# Shaping a nanobody against NATD1

The target is protein NATD1 from *Bursaphelenchus xylophilus*: MLFQNCLLLVSKALVAKIELITVEMTSRIQHCAKSMQFFVNLKNGQKAVLDYKIKEGNILDMKHTFVPPEGRGQGLAEELVREGFQFAKSNKFQVYPTCSYVQRYAKEIATPEEQSLISKMWNKASL

The starting binder is a nanobody of 113 residues: QVQLQESGGGLVQPGGSLRLSCAASGTSDSLVLLGWYRQAPGKERELVASISYGGDTSYAESVEGRFTISRDNVKNTLYLQMNSLKPEDTAMYYCRDFVSKSWGQGTQVTVSS

The site on the target includes a patch around A33 and K34, a strand and loop running from Y52 to N58, and a helix bearing F87, S90 and N91, followed by K92 and F93. The binder's CDR1 loop rests on the patch, CDR2 follows the strand and loop, and CDR3 meets the helix with help from the framework. Numbering is sequential along each chain and follows no antibody scheme.

All structures and outcomes here are a model's predictions, plausible but untested by experiment. Each variant is built on the best design so far, the incumbent, and compared with it.

## CDR2 beside the target's E56

What does Y59H do, given that the binder's Y59 hydrogen-bonds to the target's E56 and G57 through its backbone alone? The variant ranks higher and becomes the incumbent. H59 keeps those bonds and adds one from its side chain to E56, although the binder's F98 loses a backbone bond to the target's N91. Histidine probably helps by placing a hydrogen-bond donor within reach of the carboxylate.

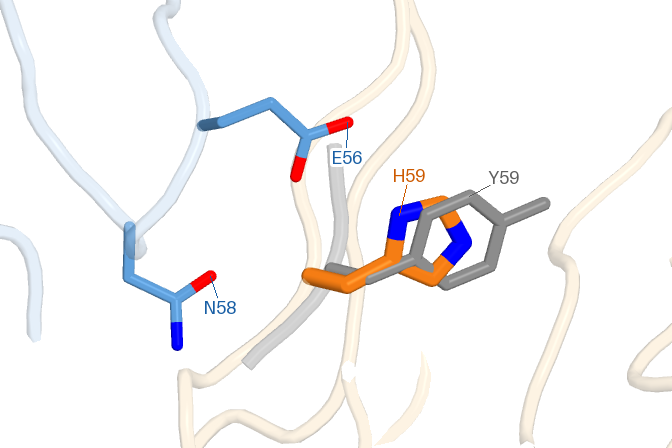
Y59H is shown beside E56 and N58, with the old side chain gray, the new one orange and the target's residues blue. Here and below, any dashes link polar atoms that lie close in one sampled model; the text counts only contacts that most of the models share.

## CDR3 and the edge of CDR1

The binder's V99 only grazes the target's H31 and A33, so how does V99Q fare? It ranks far lower. Glutamine bonds to the backbone of both residues and lies against A33, but the binder's L33 loses the target's Y52 and F87, and its R96 loses a bond to the target's S90. The new polar contacts may come at the expense of more useful hydrophobic packing.

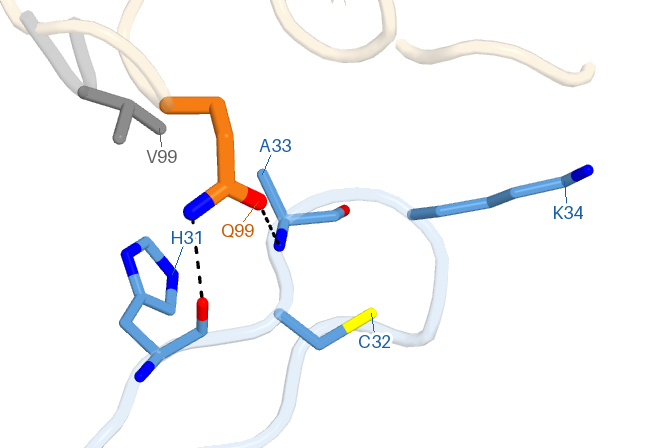
V99Q is shown with the target's H31, C32, A33 and K34.

Does L31Y matter, at a CDR1 position with no lasting contact with the target? The variant ranks about level, and the incumbent stays. Tyrosine finds no steady partner either, which may explain the indifference.

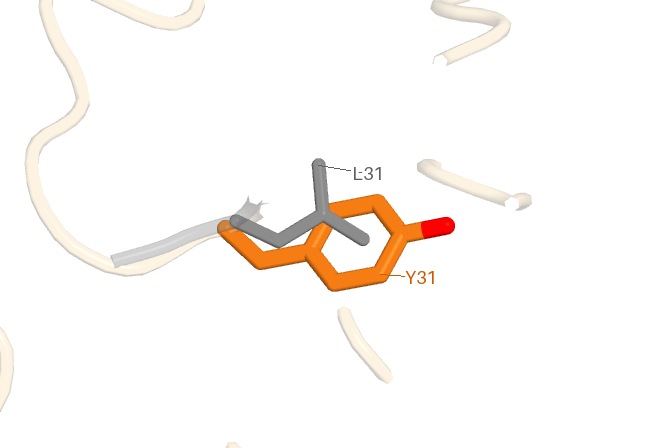
L31Y is shown with no target residue near enough to draw.

What about R96L/V99T, when the binder's R96 hydrogen-bonds to the target's N91 and the backbone of S90, and V99 brushes H31 and A33? The pair ranks far lower, and the binder cannot be placed reliably on the target. Leucine cannot make arginine's side-chain bonds, a plausible cause, though the threonine may contribute.

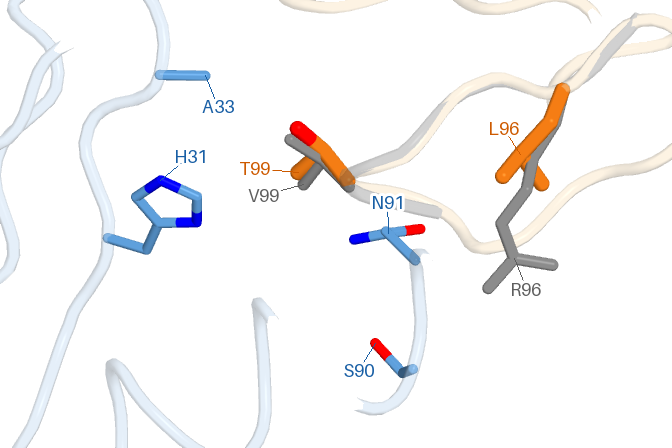
R96L/V99T is laid onto the earlier pose, near the target's H31, A33, S90 and N91.

## CDR2 along the target's strand and loop

The hydroxyl of the binder's S58 bonds to the target's backbone at K55, G57 and N58, and to the side chain of that asparagine. How does S58K compare? It ranks far below the incumbent, with no dependable binding pose. Lysine is probably too long for a space where the target's backbone curls so close.

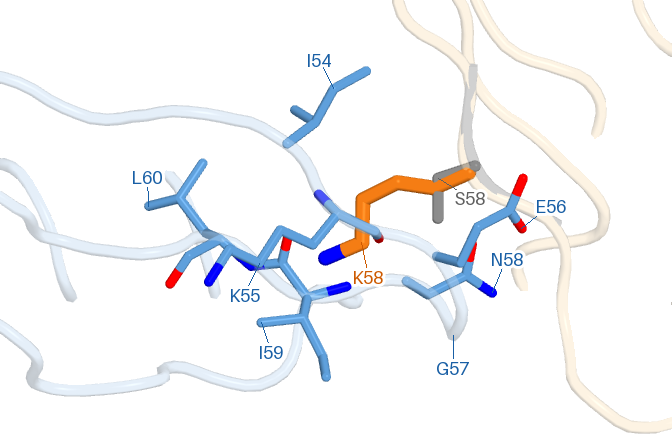
S58K is overlaid on the earlier pose, beside target residues I54 to L60.

What follows from D56G/T57K, where the binder's D56 lightly touches the target's M36 and K53, and T57 skims I54 and E56? This variant ranks far lower. G56 has no steady contact, K57 only grazes E56, and the binder's L33 comes away from the target's Y52. Glycine may loosen CDR2, but the pair does not separate the two effects.

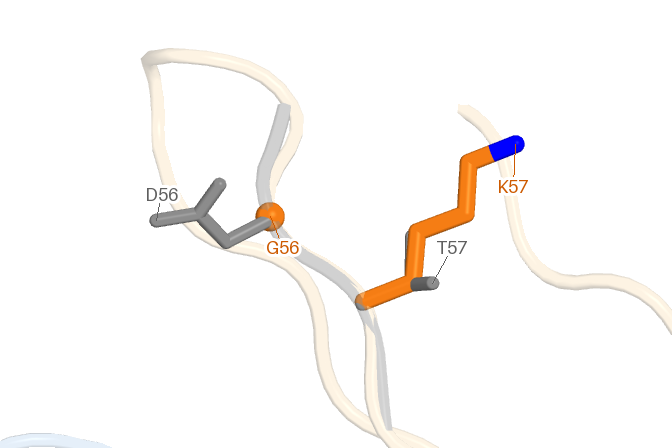
D56G/T57K is shown with the old binder laid onto the new pose and no target residue close enough to draw.

How does S58R fare in place of the serine bonded to the target's K55, G57 and N58? The result is a far lower rank and an uncertain pose. Arginine is rich in hydrogen-bond donors, but they sit at the end of a long side chain that, like lysine's, probably has no room here.

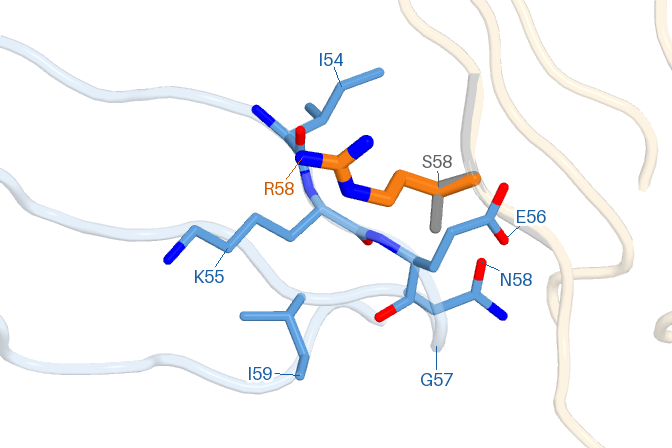
S58R is laid onto the earlier pose, beside target residues I54 to I59.

## Across the binding loops

The binder's V32 rests against the target's A33 and K34, while R96 bonds to S90 and N91. What comes of V32L/R96N? It ranks far lower, and the model finds no convincing placement. Leucine may crowd the patch, asparagine may fall short of the helix, or both.

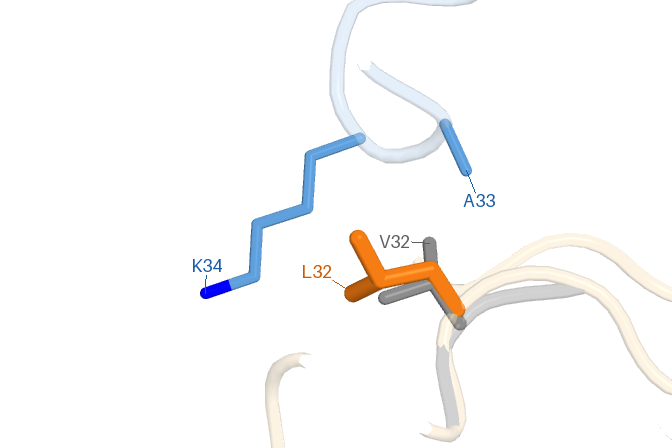
V32L is overlaid on the earlier pose, next to the target's A33 and K34.

And S58Y/H59Q, which replaces both the serine bonded into the target's loop and the histidine bonded to its E56 and G57? The pair ranks far lower, without a trustworthy pose. A bulky ring at binder position 58 fits the crowding suspected for lysine and arginine, while glutamine's share is unknown.

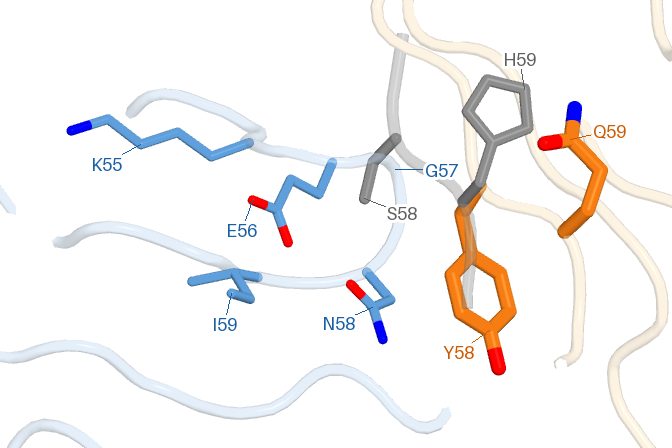
S58Y/H59Q is shown with target residues K55 to I59.

What does T57W make of a binder position that only just reaches the target's I54 and E56? The variant ranks far lower. Despite its broad ring, tryptophan merely skims E56, so it appears to add bulk without useful packing. The contacts do not explain the size of the drop.

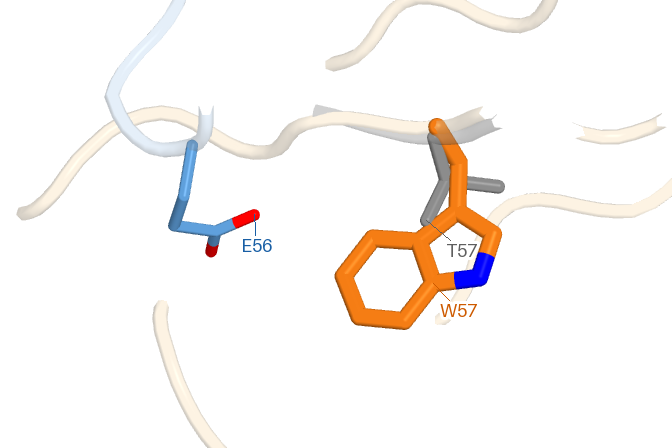
T57W is shown near the target's E56, with the old binder laid onto the new pose.

Does L34M/K101A change anything, when the binder's L34 in CDR1 has no steady target contact and K101 in CDR3 only brushes the target's S90? It ranks higher, and both replacements join Y59H in the incumbent. Neither new residue holds a contact with the target, and the binder's R96 loses its bond to S90, so the contacts offer no explanation. Methionine might improve the nanobody's internal packing, or removing lysine might ease repulsion from a target rich in positive charge.

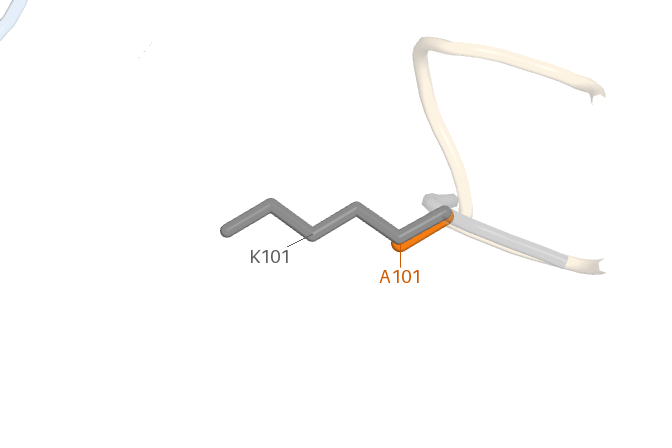
K101A is shown with the old binder laid onto the new pose and no target residue within drawing range.

The binder's S58 now bonds to the target's backbone at K55, G57 and N58, and R96 bonds to N91. Where does S58T/R96Y land? It ranks far lower, with its placement unresolved. Threonine keeps a hydroxyl, but its extra methyl may crowd the loop, and tyrosine may be a poor substitute for arginine at the helix.

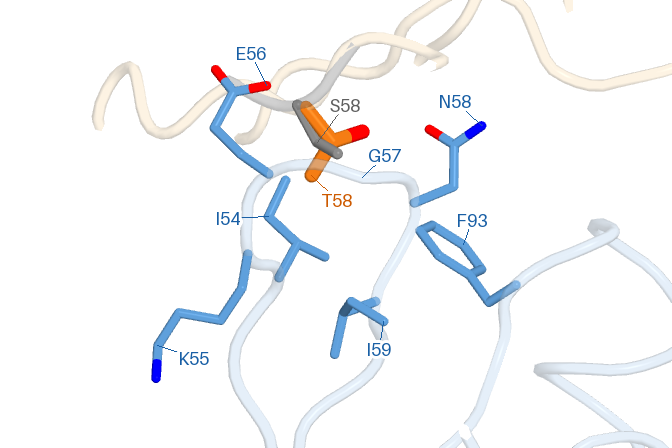
S58T is laid onto the earlier pose, among target residues I54 to I59 and F93.

How does L31Y behave on this incumbent, where the binder's L31 still has no steady partner? This time it ranks lower. Y31 makes no lasting contact, and the neighboring L33 loses its packing against the target's A33. The nearby M34 may have altered how CDR1 accommodates a ring, a reminder that a replacement's effect can depend on its background.

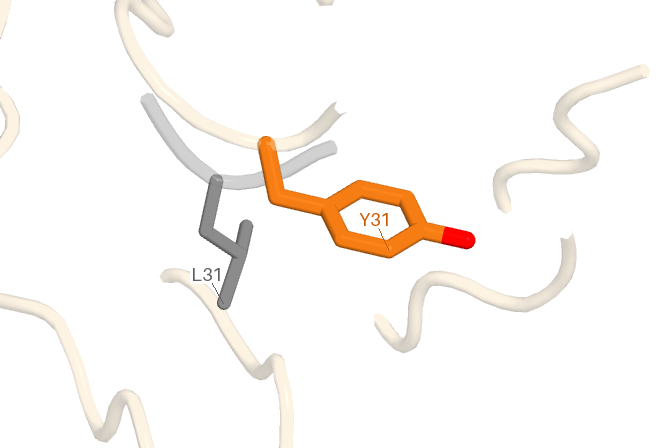
L31Y appears with no target residue close enough to draw.

What about S28D/V99I, given that the binder's S28 in CDR1 has no stable contact and V99 just reaches the target's A33? The pair ranks below the incumbent. I99 now packs against A33, while D28 finds no partner. These contacts leave the decline unexplained, but as with V99Q, closer contact at position 99 comes without a higher rank.

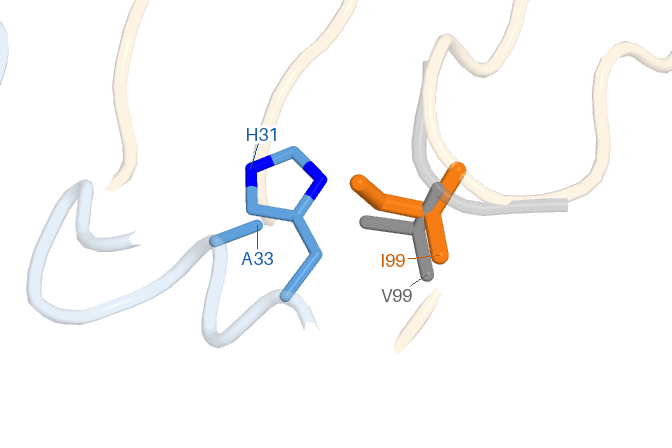
V99I is shown with the target's H31 and A33.

What happens with S58N/R96N, which replaces the serine bonded to the target's K55, G57 and N58 and the arginine bonded to its N91? The variant ranks far lower, and the binder shifts. Its new asparagine at 58 bonds to the target's backbone at I54 and E56 and leans on K55, while N96 scarcely reaches N91.

The binder's R45 now meets the target's K92, and F98 gains packing with I54 and a backbone bond to N91. However, the binder's L33 leaves the target's F87, and L47 leaves K92 and F93. The rearrangement seems to give up more valuable packing than it gains.

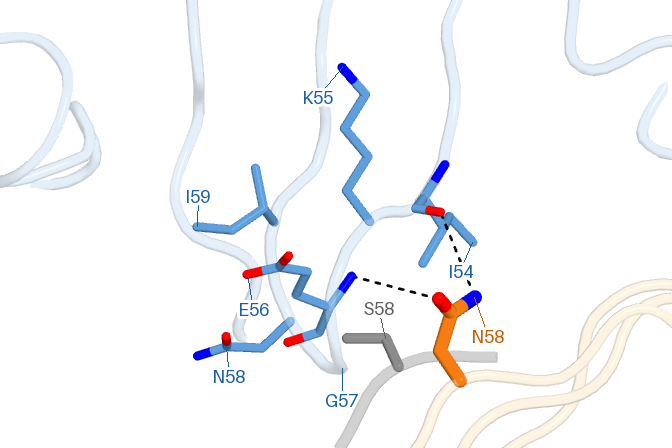
S58N is shown with target residues I54 to I59.

## CDR2 and its flanks

The binder's Y53 lies against the target's K34, and S58 bonds to the backbone at K55, G57 and N58. How does Y53R/S58Y do? It ranks far lower, and no reliable pose emerges. Arginine would bring a positive charge near the target's lysine, and tyrosine probably overfills position 58, so either could be responsible.

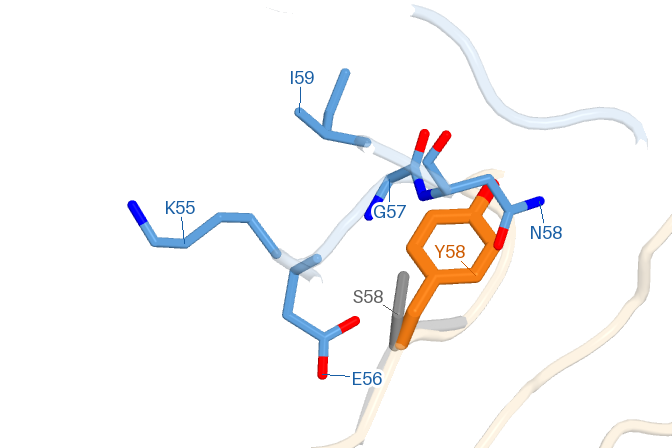
S58Y is overlaid on the earlier pose, beside target residues K55 to I59.

What of T57K/S58G, where the binder's T57 grazes the target's E56 and S58 holds those same backbone bonds? This pair ranks higher and becomes the incumbent. K57 forms a backbone-to-backbone bond with E56, and G58 lightly touches the target from I54 to N58. The binder's V48 and S50 gain backbone bonds to the target's N58, which S50 also bonds through its side chain.

Removing the side chain at binder position 58 probably lets the two chains settle closer together. T57K also appears in the far lower ranking D56G/T57K, so its value may depend on its neighbors, and neither replacement can be credited alone.

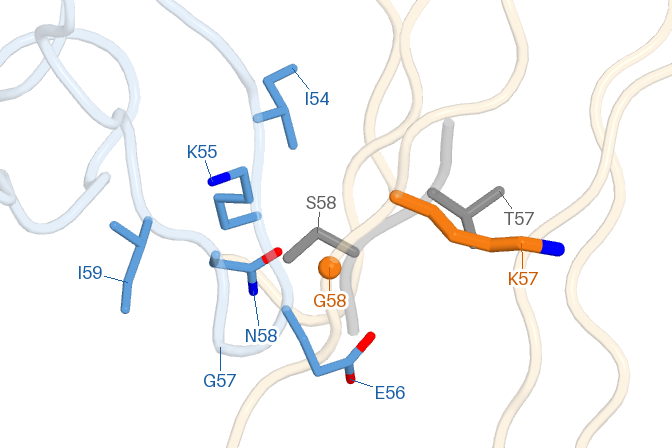
T57K/S58G is shown with target residues I54 to I59.

The binder's S50 now bonds to the target's N58 and rests on F93, while H59 packs against E56 and bonds to it and G57. What does S50H/H59V bring? It ranks far lower. H50 packs against I54 instead, and V59 only skims E56, G57 and N58. The binder's V48 loses its bond to N58, and its L33 and S52 lose the target's F87 and M36, respectively. Histidine may be too large at position 50, and valine has no donor to offer E56 from its side chain.

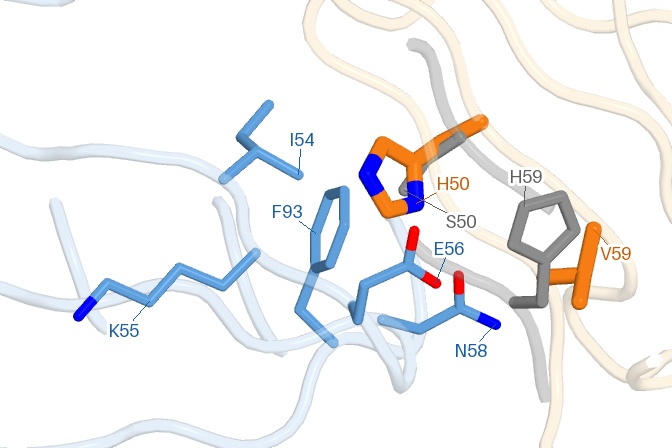
S50H/H59V is shown with the target's I54, K55, E56, N58 and F93.

## The whole interface

The best design carries L34M/T57K/S58G/Y59H/K101A and ranks far higher than the start, with a confidently predicted interface.

Its sequence is: QVQLQESGGGLVQPGGSLRLSCAASGTSDSLVLMGWYRQAPGKERELVASISYGGDKGHAESVEGRFTISRDNVKNTLYLQMNSLKPEDTAMYYCRDFVSASWGQGTQVTVSS

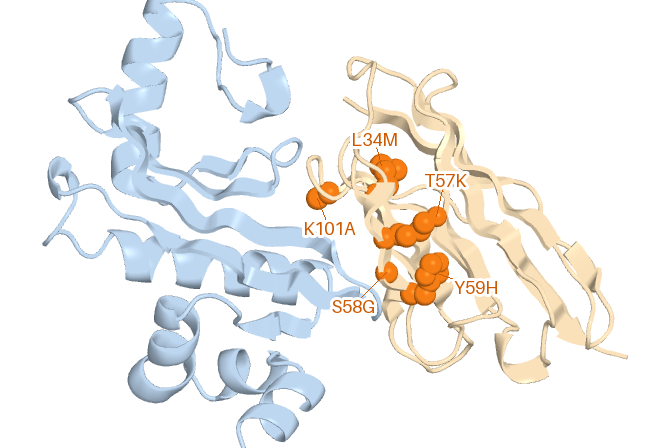
The final complex is shown with the target pale blue, the binder pale orange and the side chains that differ from the start as orange spheres.

The predictions favor a binder that fits closely along the target's E56 to N58 loop, bonding through its own backbone at positions 47, 48, 50, 57 and 59. They prefer a very small residue at binder position 58, with glycine alongside K57 doing best. Histidine at 59 adds a side-chain bond to the target's E56, and a small polar serine at 50 appears to suit the target's N58.

Around this loop, the favored design keeps hydrophobic and aromatic packing. The binder's L33 meets the target's A33, Y52, I54 and F87, its L47 lies against K92 and F93, its F98 against F87 and F93, and its V32 and Y53 against K34. The binder's Y37 and R96 supply hydrogen bonds to the target's N91. Every variant lacking R96 ranks far lower, though each carries another replacement too.

The predictions argue against long or bulky side chains at binder position 58, tryptophan at 57 and glutamine at 99. They also suggest caution with any change that loosens the binder's L33, even one that adds hydrogen bonds elsewhere.